# Fitting a nanobody to ribosome hibernation promoting factor

A site built largely from β-strands poses a double problem: exposed backbone groups need hydrogen-bond partners, while the side chains between them form a patchwork of nonpolar, polar and charged surface. Here a nanobody (VHH) meets such a site on ribosome hibernation promoting factor from Alphaproteobacteria. Every structure and outcome below is predicted, and none rests on a binding measurement.

Target sequence: MHLSVKGKQLDVGDALRTHVDESLTAIVGKYFGRPIEANVVFSREAHLFKADISVHVGRNILLQSNAEASEPYPAFDTAADKIAKRLRRYKRRLKDHHKGGDNGVDGAVAFETLPATNYILEAEPEDAHMDGHDEDTHDAVPASSGAGQDDSNQHVVIAEMTTAIDTLTVSEAVMRLDLAELPALMFRNRAHGGLNMIYRRQDGNVGWIDPAGSQGAGA

Starting nanobody: QVQLVETGGGLVQPGGSLRLSCTASGFDFEYFYMNWVRQAPGKGLEWLSGIDGETGRTYYVDSVKGRFTISRDNAKNTLYLQMNSLQPDDTAVYFCARIYSPSNIFSLEQSYWGQGTQVTVSS

This is the structural model for those sequences.
């Protein structure tokens, strides 16, 4: 496991670094045979410490969590426990994904990955952050955007990326949403080839939008 | 720990060629998609090309197909971009990146970027 432990404007001692290494190795190391990259960032949130955990495994597996506490160790332990619970919950689906490596099945209809353009739009001036940013430094577009630049084009495209929309079952999509704490995920439904979207509701349930469901199975 | 360092930028005349290099460290380079992204003056980021570390498959945006060639040497942890038939519109800062985009959502925070190398195409 390749581990990076950082503090934002605070020192991470050797004892805490060792604790993080041992804990993540125990939690994550038994689930995956591929190289695992783990990043842990400790930061201060007013009077609290925040631990942000990110674990990357192979092409498409991301596990993310964070937690706050009055001390760094409990902040990390709480965040790490979230990861451990999700790995236990999805253990079977993770084993199937690892063994097969393919989303397709012989003799079944195989839908191709859809290429798509993903745009990042500059935030509105009054609330200049992007979804999922951690600190002002990443969305620090904000430092330069706060410099009194001309804002005659409030919806400026600041990035244009090519992405691929994977073919998944709803079950696989929900797993990816949960493991990485994603706000939303667009995918091609393996059952009928149509575009679907899932998202995290504020009540904690998963919303699912299936346009083909309103048109019947043949669409 | 993850570090990406671009080299090979510079000033070139229209129709000229450059080869960019990116040396990677702090991760198992061969397992990851690697990407070239550029930012022209006053513009947003534009993804150009990517290469799969495991399969070697390459991908290009239409505007650079046939002119740019992405390649990698996993033994040297190095990513390359051969740029031919350069035009003034290719003037930009060029970034080497390990981009993470789980199923269509880019995470700039979960991605790793080099500092960039300037390419200027001018007569």

Residues are numbered sequentially along each chain, without an antibody numbering scheme. Each round mutates the running best and is compared with it.

## Round 1: P102L

P102L, in CDR3, reduces predicted binding and is dropped. The binder's Pro102 has no steady target contact, and the variant cannot be placed reliably, so contacts do not explain the loss.

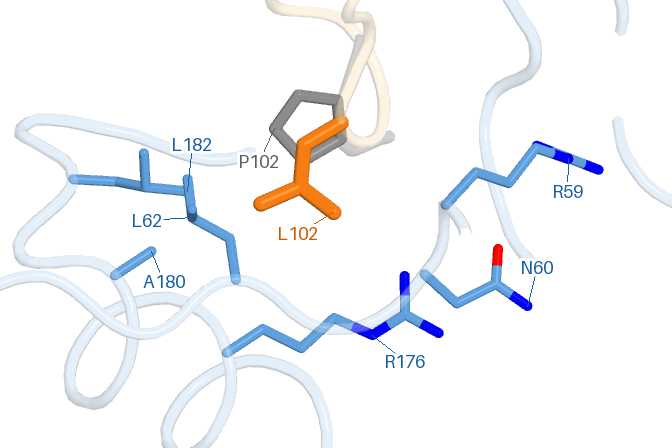
P102L, with the old side chain gray, the new one orange, and target residues including Leu62, Arg176 and Leu182 blue. Only one of the repeated predictions is pictured each time, with dashes for its possible hydrogen bonds; a bond that most other predictions lack is treated as absent in the text.

## Round 2: F106L+E109G

The CDR3 pair F106L+E109G underperforms in silico and is not kept. The binder's Phe106 rests against target Asn118 and Met161, while its Glu109 has no consistent partner. The variant's position is uncertain. Leucine may fit the pocket less well, or glycine may loosen the loop, but the two effects cannot be separated.

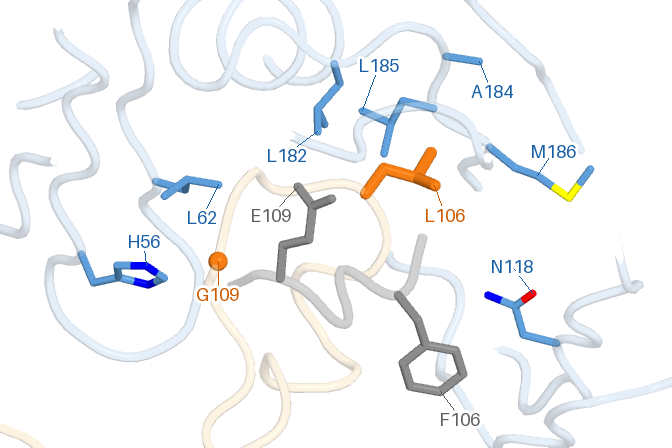
F106L+E109G laid onto the earlier design's pose, with target residues including His56, Asn118 and Met186.

## Round 3: Y31D

With Y31D in CDR1, the modelled interaction gets weaker, and the starting design remains the running best. The binder's Tyr31 lies against target Pro35, whereas the aspartate variant has no dependable placement. Aromatic rings pair well with proline, and a short, charged side chain probably cannot supply the same surface.

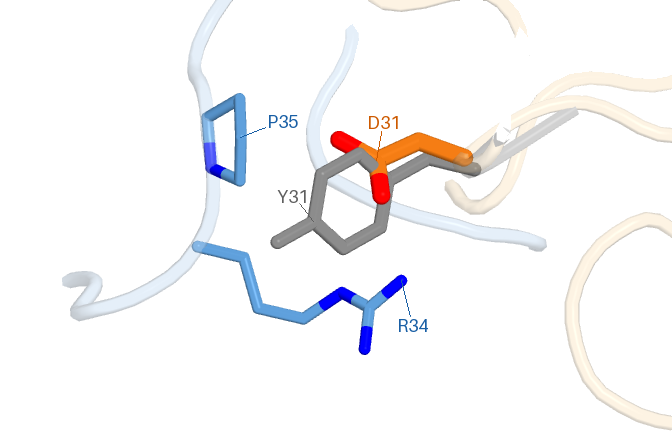
Y31D laid onto the earlier design's pose, beside target Arg34 and Pro35.

## Round 4: I105Q+F106I

I105Q+F106I, in CDR3, improves predicted binding, and both mutations carry forward. The binder's Ile105 only grazes target Asn118 and Ala184, whereas Gln105 hydrogen-bonds to the Ala184 backbone. At binder position 106, isoleucine preserves phenylalanine's packing against target Asn118 and Met161. An amide suits an exposed strand backbone, so the new bond may help, although neither mutation is tested alone.

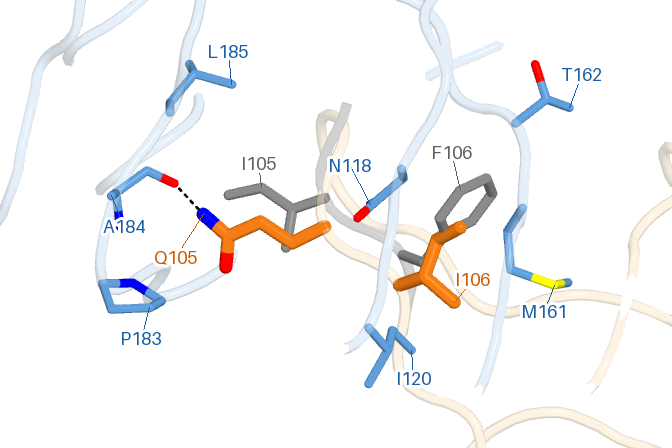
I105Q+F106I, with target residues including Asn118, Met161 and Ala184.

## Round 5: P102F

P102F outperforms the running best in silico and joins the design. In this background the binder's Pro102 touches target Leu62, and Phe102 extends that contact across target Asn60, Ile61 and Leu62. The broad ring may cover this surface better. Nonpolar character alone seems insufficient, given leucine's result in the earlier background.

Elsewhere, binder Leu108 gains contact with target Met161, while binder Tyr100 leaves target His56 and binder Tyr112 loses its hydrogen bond to target Asn39.

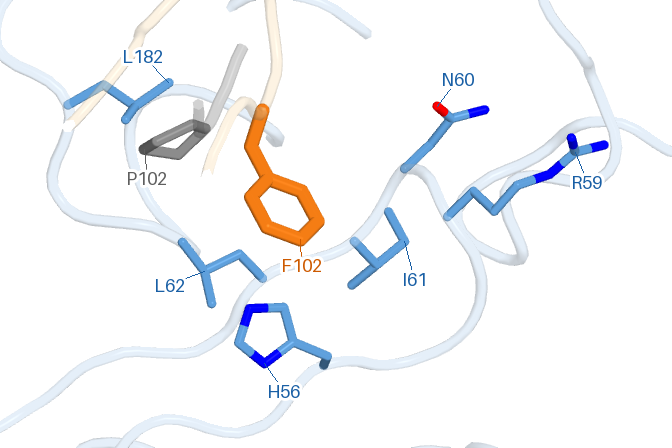
P102F, with target residues including Asn60, Ile61 and Leu62.

## Round 6: Q105M+I106Y

Q105M+I106Y is far less likely to bind, by the model, and is discarded. Beforehand, binder Gln105 touches target Leu182 and bonds to the target's Ala184 backbone, while binder Ile106 sits against target Asn118 and Met161. No reliable arrangement emerges for the variant. Methionine lacks the hydrogen-bonding amide and tyrosine adds bulk and a hydroxyl, so either could be responsible.

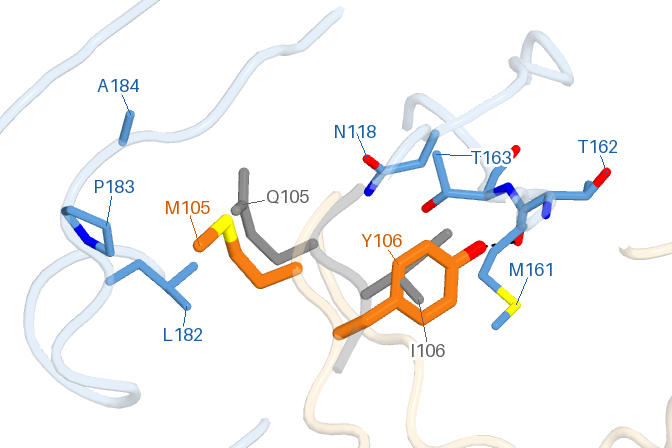
Q105M+I106Y, with target residues including Asn118, Met161, Leu182 and Ala184.

## Round 7: S103G

With S103G in CDR3, the modelled interaction gets stronger, giving a new running best. The binder's Ser103 lies against target Leu185, whereas Gly103 merely brushes target Thr163, Leu182 and Leu185.

The gains appear elsewhere. Binder Asn104 adds a hydrogen bond to the target's Ala164 backbone, binder Tyr100 returns to target His56, and framework Val37 meets target Met161. Glycine's backbone freedom may let the loop settle more favorably, even though binder Phe102 gives up target Asn60, Ile61 and Leu62.

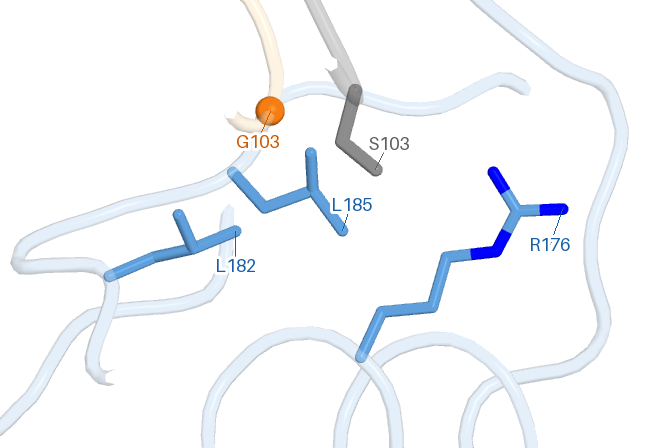
S103G, with target Arg176, Leu182 and Leu185.

## Round 8: Y112F

Y112F, in CDR3, leaves predicted binding essentially unchanged, so tyrosine stays. The binder's Tyr112 now makes only glancing contact with target Asn39, and phenylalanine is similarly marginal at target Lys6. With its earlier hydrogen bond already gone, the hydroxyl appears to contribute little.

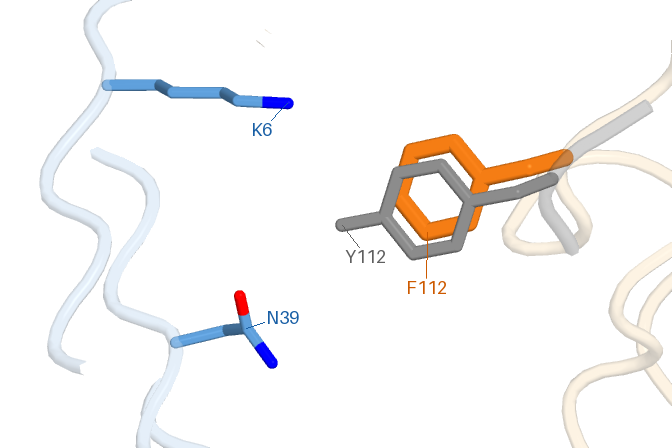
Y112F, with target Lys6 and Asn39.

## Round 9: D52E+N104Y

D52E+N104Y, spanning CDR2 and CDR3, underperforms in silico and is set aside. Binder Asp52 forms a salt bridge with target Arg59, but the longer Glu52 finds no steady partner despite having the same charge.

Binder Asn104 hydrogen-bonds through its backbone to target Asn118 and Thr163, bonds to the backbones of target Ala164 and Met186, and rests against Met186. Tyrosine keeps the Asn118 bond and leans on target Ala184. The nanobody shifts, with its Phe102 replacing its Tyr100 at target His56. Either set of lost polar contacts could explain the decline.

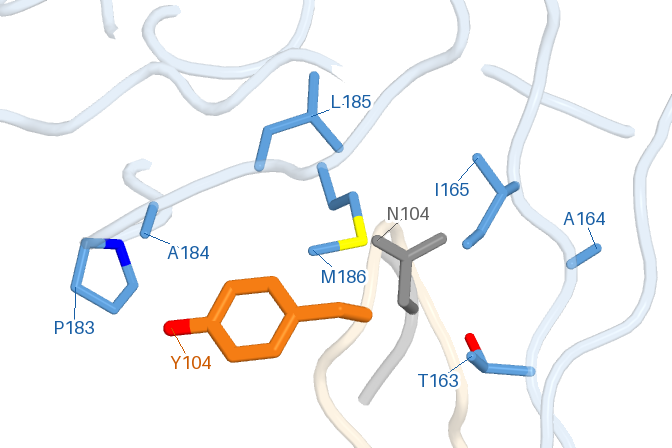
N104Y, with target residues including Thr163, Ala164, Ala184 and Met186.

## Round 10: I99G+Q105I

Predicted binding is greatly reduced by the CDR3 pair I99G+Q105I, and neither mutation is kept. Binder Ile99 packs against target Met161, while binder Gln105 by now only skims target Asn118, Thr163, Pro183 and Ala184. The variant cannot be positioned with confidence. Glycine removes a nonpolar side chain and may slacken the loop, while isoleucine removes an amide near the target backbone.

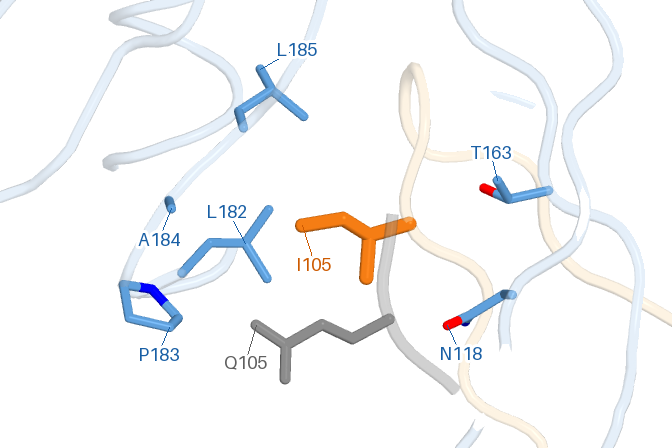
Q105I, with target residues including Asn118, Thr163, Pro183 and Ala184.

## Round 11: I99G+Q105F

I99G+Q105F makes the modelled interaction much weaker, so the running best stands. The same packing at target Met161 and light contacts of binder Gln105 are at stake, and again no trustworthy pose results. The shared I99G is a natural suspect, but both rounds also make binder position 105 nonpolar, so the cause remains unresolved.

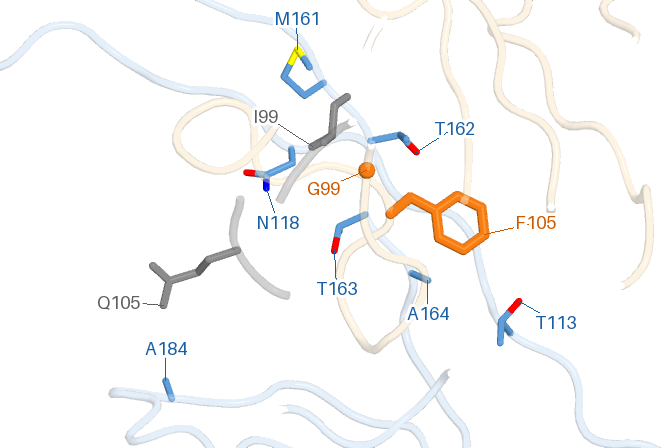
I99G+Q105F laid onto the earlier design's pose, with target residues including Asn118, Met161 and Ala184.

## Round 12: Y100P

Y100P, in CDR3, underperforms by a wide margin in silico and is rejected. The binder's Tyr100 covers target Ser54, His56 and Gln64 and hydrogen-bonds to Gln64, whereas proline holds no lasting contact. It lacks both the aromatic ring and the hydroxyl, and it restricts the backbone.

The nanobody also moves. Its Phe102 picks up target His56 and Leu62, but its Asp28 loses a hydrogen bond to target His2, its Val37 leaves target Met161, and its Leu45 loses backbone pairing with target Ile158. The tyrosine therefore seems to help orient the wider interface.

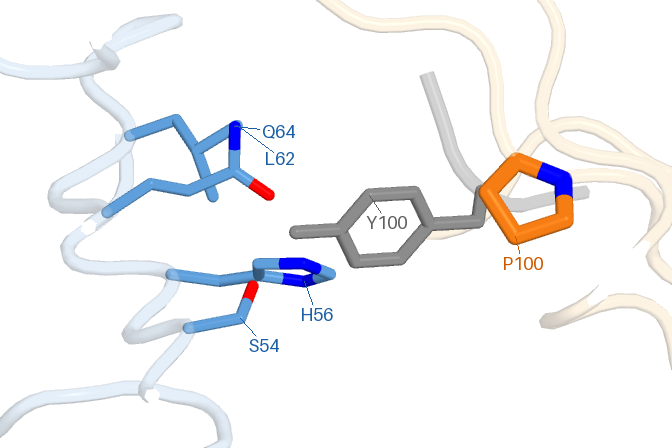
Y100P, with target Ser54, His56, Leu62 and Gln64.

## Round 13: N104E+Y112E

By the model, N104E+Y112E is much less likely to bind, and it is not carried forward. Binder Glu104 retains the bonds to target Asn118 and Met186 but lacks asparagine's bonds to target Thr163 and Ala164. At binder position 112, a faint contact with target Asn39 gives way to a salt bridge with target Lys6, while binder Tyr31 and Phe32 lose target Ile36.

A carboxylate cannot donate hydrogen bonds as an amide does, which may matter beside the target backbone, although either mutation could contribute.

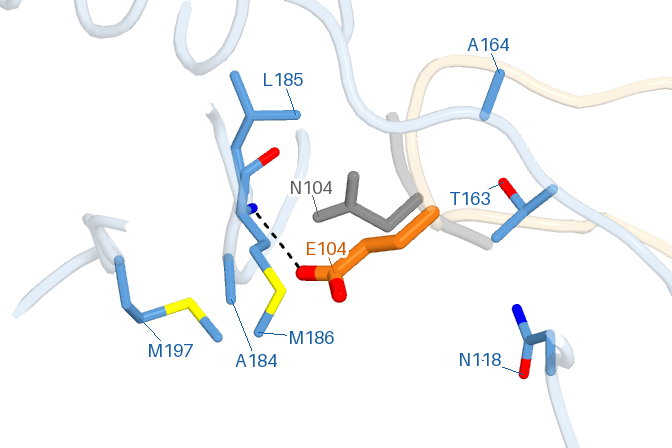
N104E, with target residues including Asn118, Thr163, Ala164 and Met186.

## Round 14: D52S+N104T

D52S+N104T sharply reduces predicted binding and is dropped. The binder's neutral Ser52 loses the salt bridge to target Arg59. Binder Thr104 still bonds to target Asn118 and Met186 and packs against target Ile165 and Met186, but the bonds to target Thr163 and Ala164 disappear. Binder Phe32 also leaves target Glu37. The missing charge and the thinner hydrogen-bond network are both plausible causes.

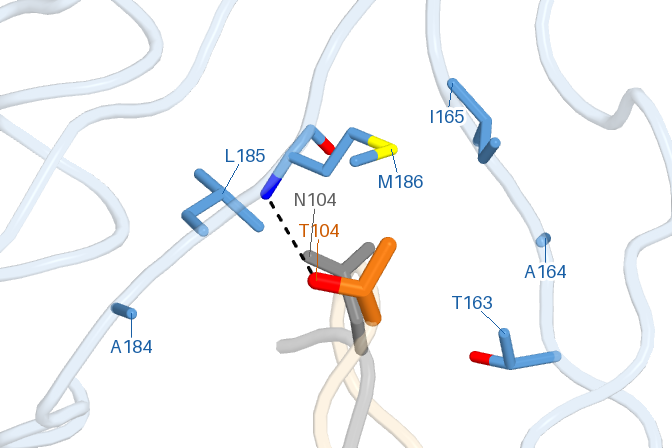
N104T, with target residues including Thr163, Ala164, Ile165 and Met186.

## The best design

The best design of the series carries P102F+S103G+I105Q+F106I and, by the model, is far more likely to bind than the start.

Final nanobody: QVQLVETGGGLVQPGGSLRLSCTASGFDFEYFYMNWVRQAPGKGLEWLSGIDGETGRTYYVDSVKGRFTISRDNAKNTLYLQMNSLQPDDTAVYFCARIYSFGNQISLEQSYWGQGTQVTVSS

Its interface is predicted with confidence. Binder Phe102 now lies against target Leu182, and binder Ile106 against target Ile120 and Met161.

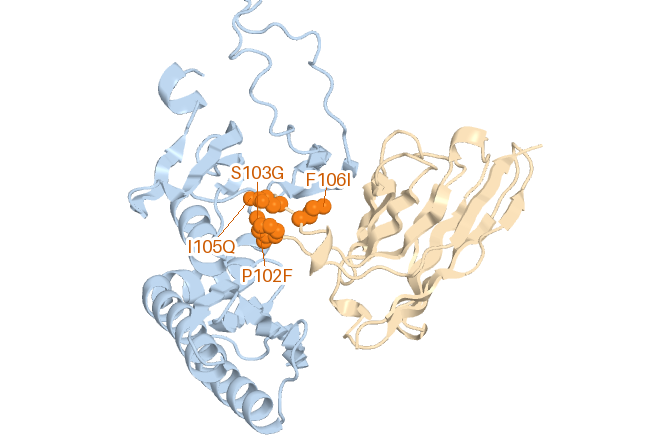
The whole final complex, with the target pale blue, the binder pale orange and the side chains that differ from the start as orange spheres.

## What this target wants

The predictions favor backbone pairing supported by nonpolar packing. Framework Leu45 and Trp47 pair with the target strand at Ile158 and Glu160. Binder Val37, Trp47, Ile99 and Ile106 surround target Met161, while binder Leu108 meets target Ile120.

In CDR3, they favor tyrosine at 100 for target Ser54, His56 and Gln64, and a compact asparagine at 104 for the target backbone at Ala164 and Met186. Phenylalanine at 102 and flexible glycine at 103 each help as single mutations, while polar Gln105 and branched Ile106 are supported as a pair. Around this core, binder Asp52 and Glu54 match target Arg59, binder Arg98 matches target Glu37, and the binder's aromatic Tyr31 and Phe32 cover target Ile36.

The clearest binder changes to avoid are proline at 100 and, in the starting background, aspartate at 31 or leucine at 102. On the less direct evidence of paired mutations, the predictions also favor keeping Asp52, Ile99 and Asn104, and avoiding a nonpolar side chain at 105.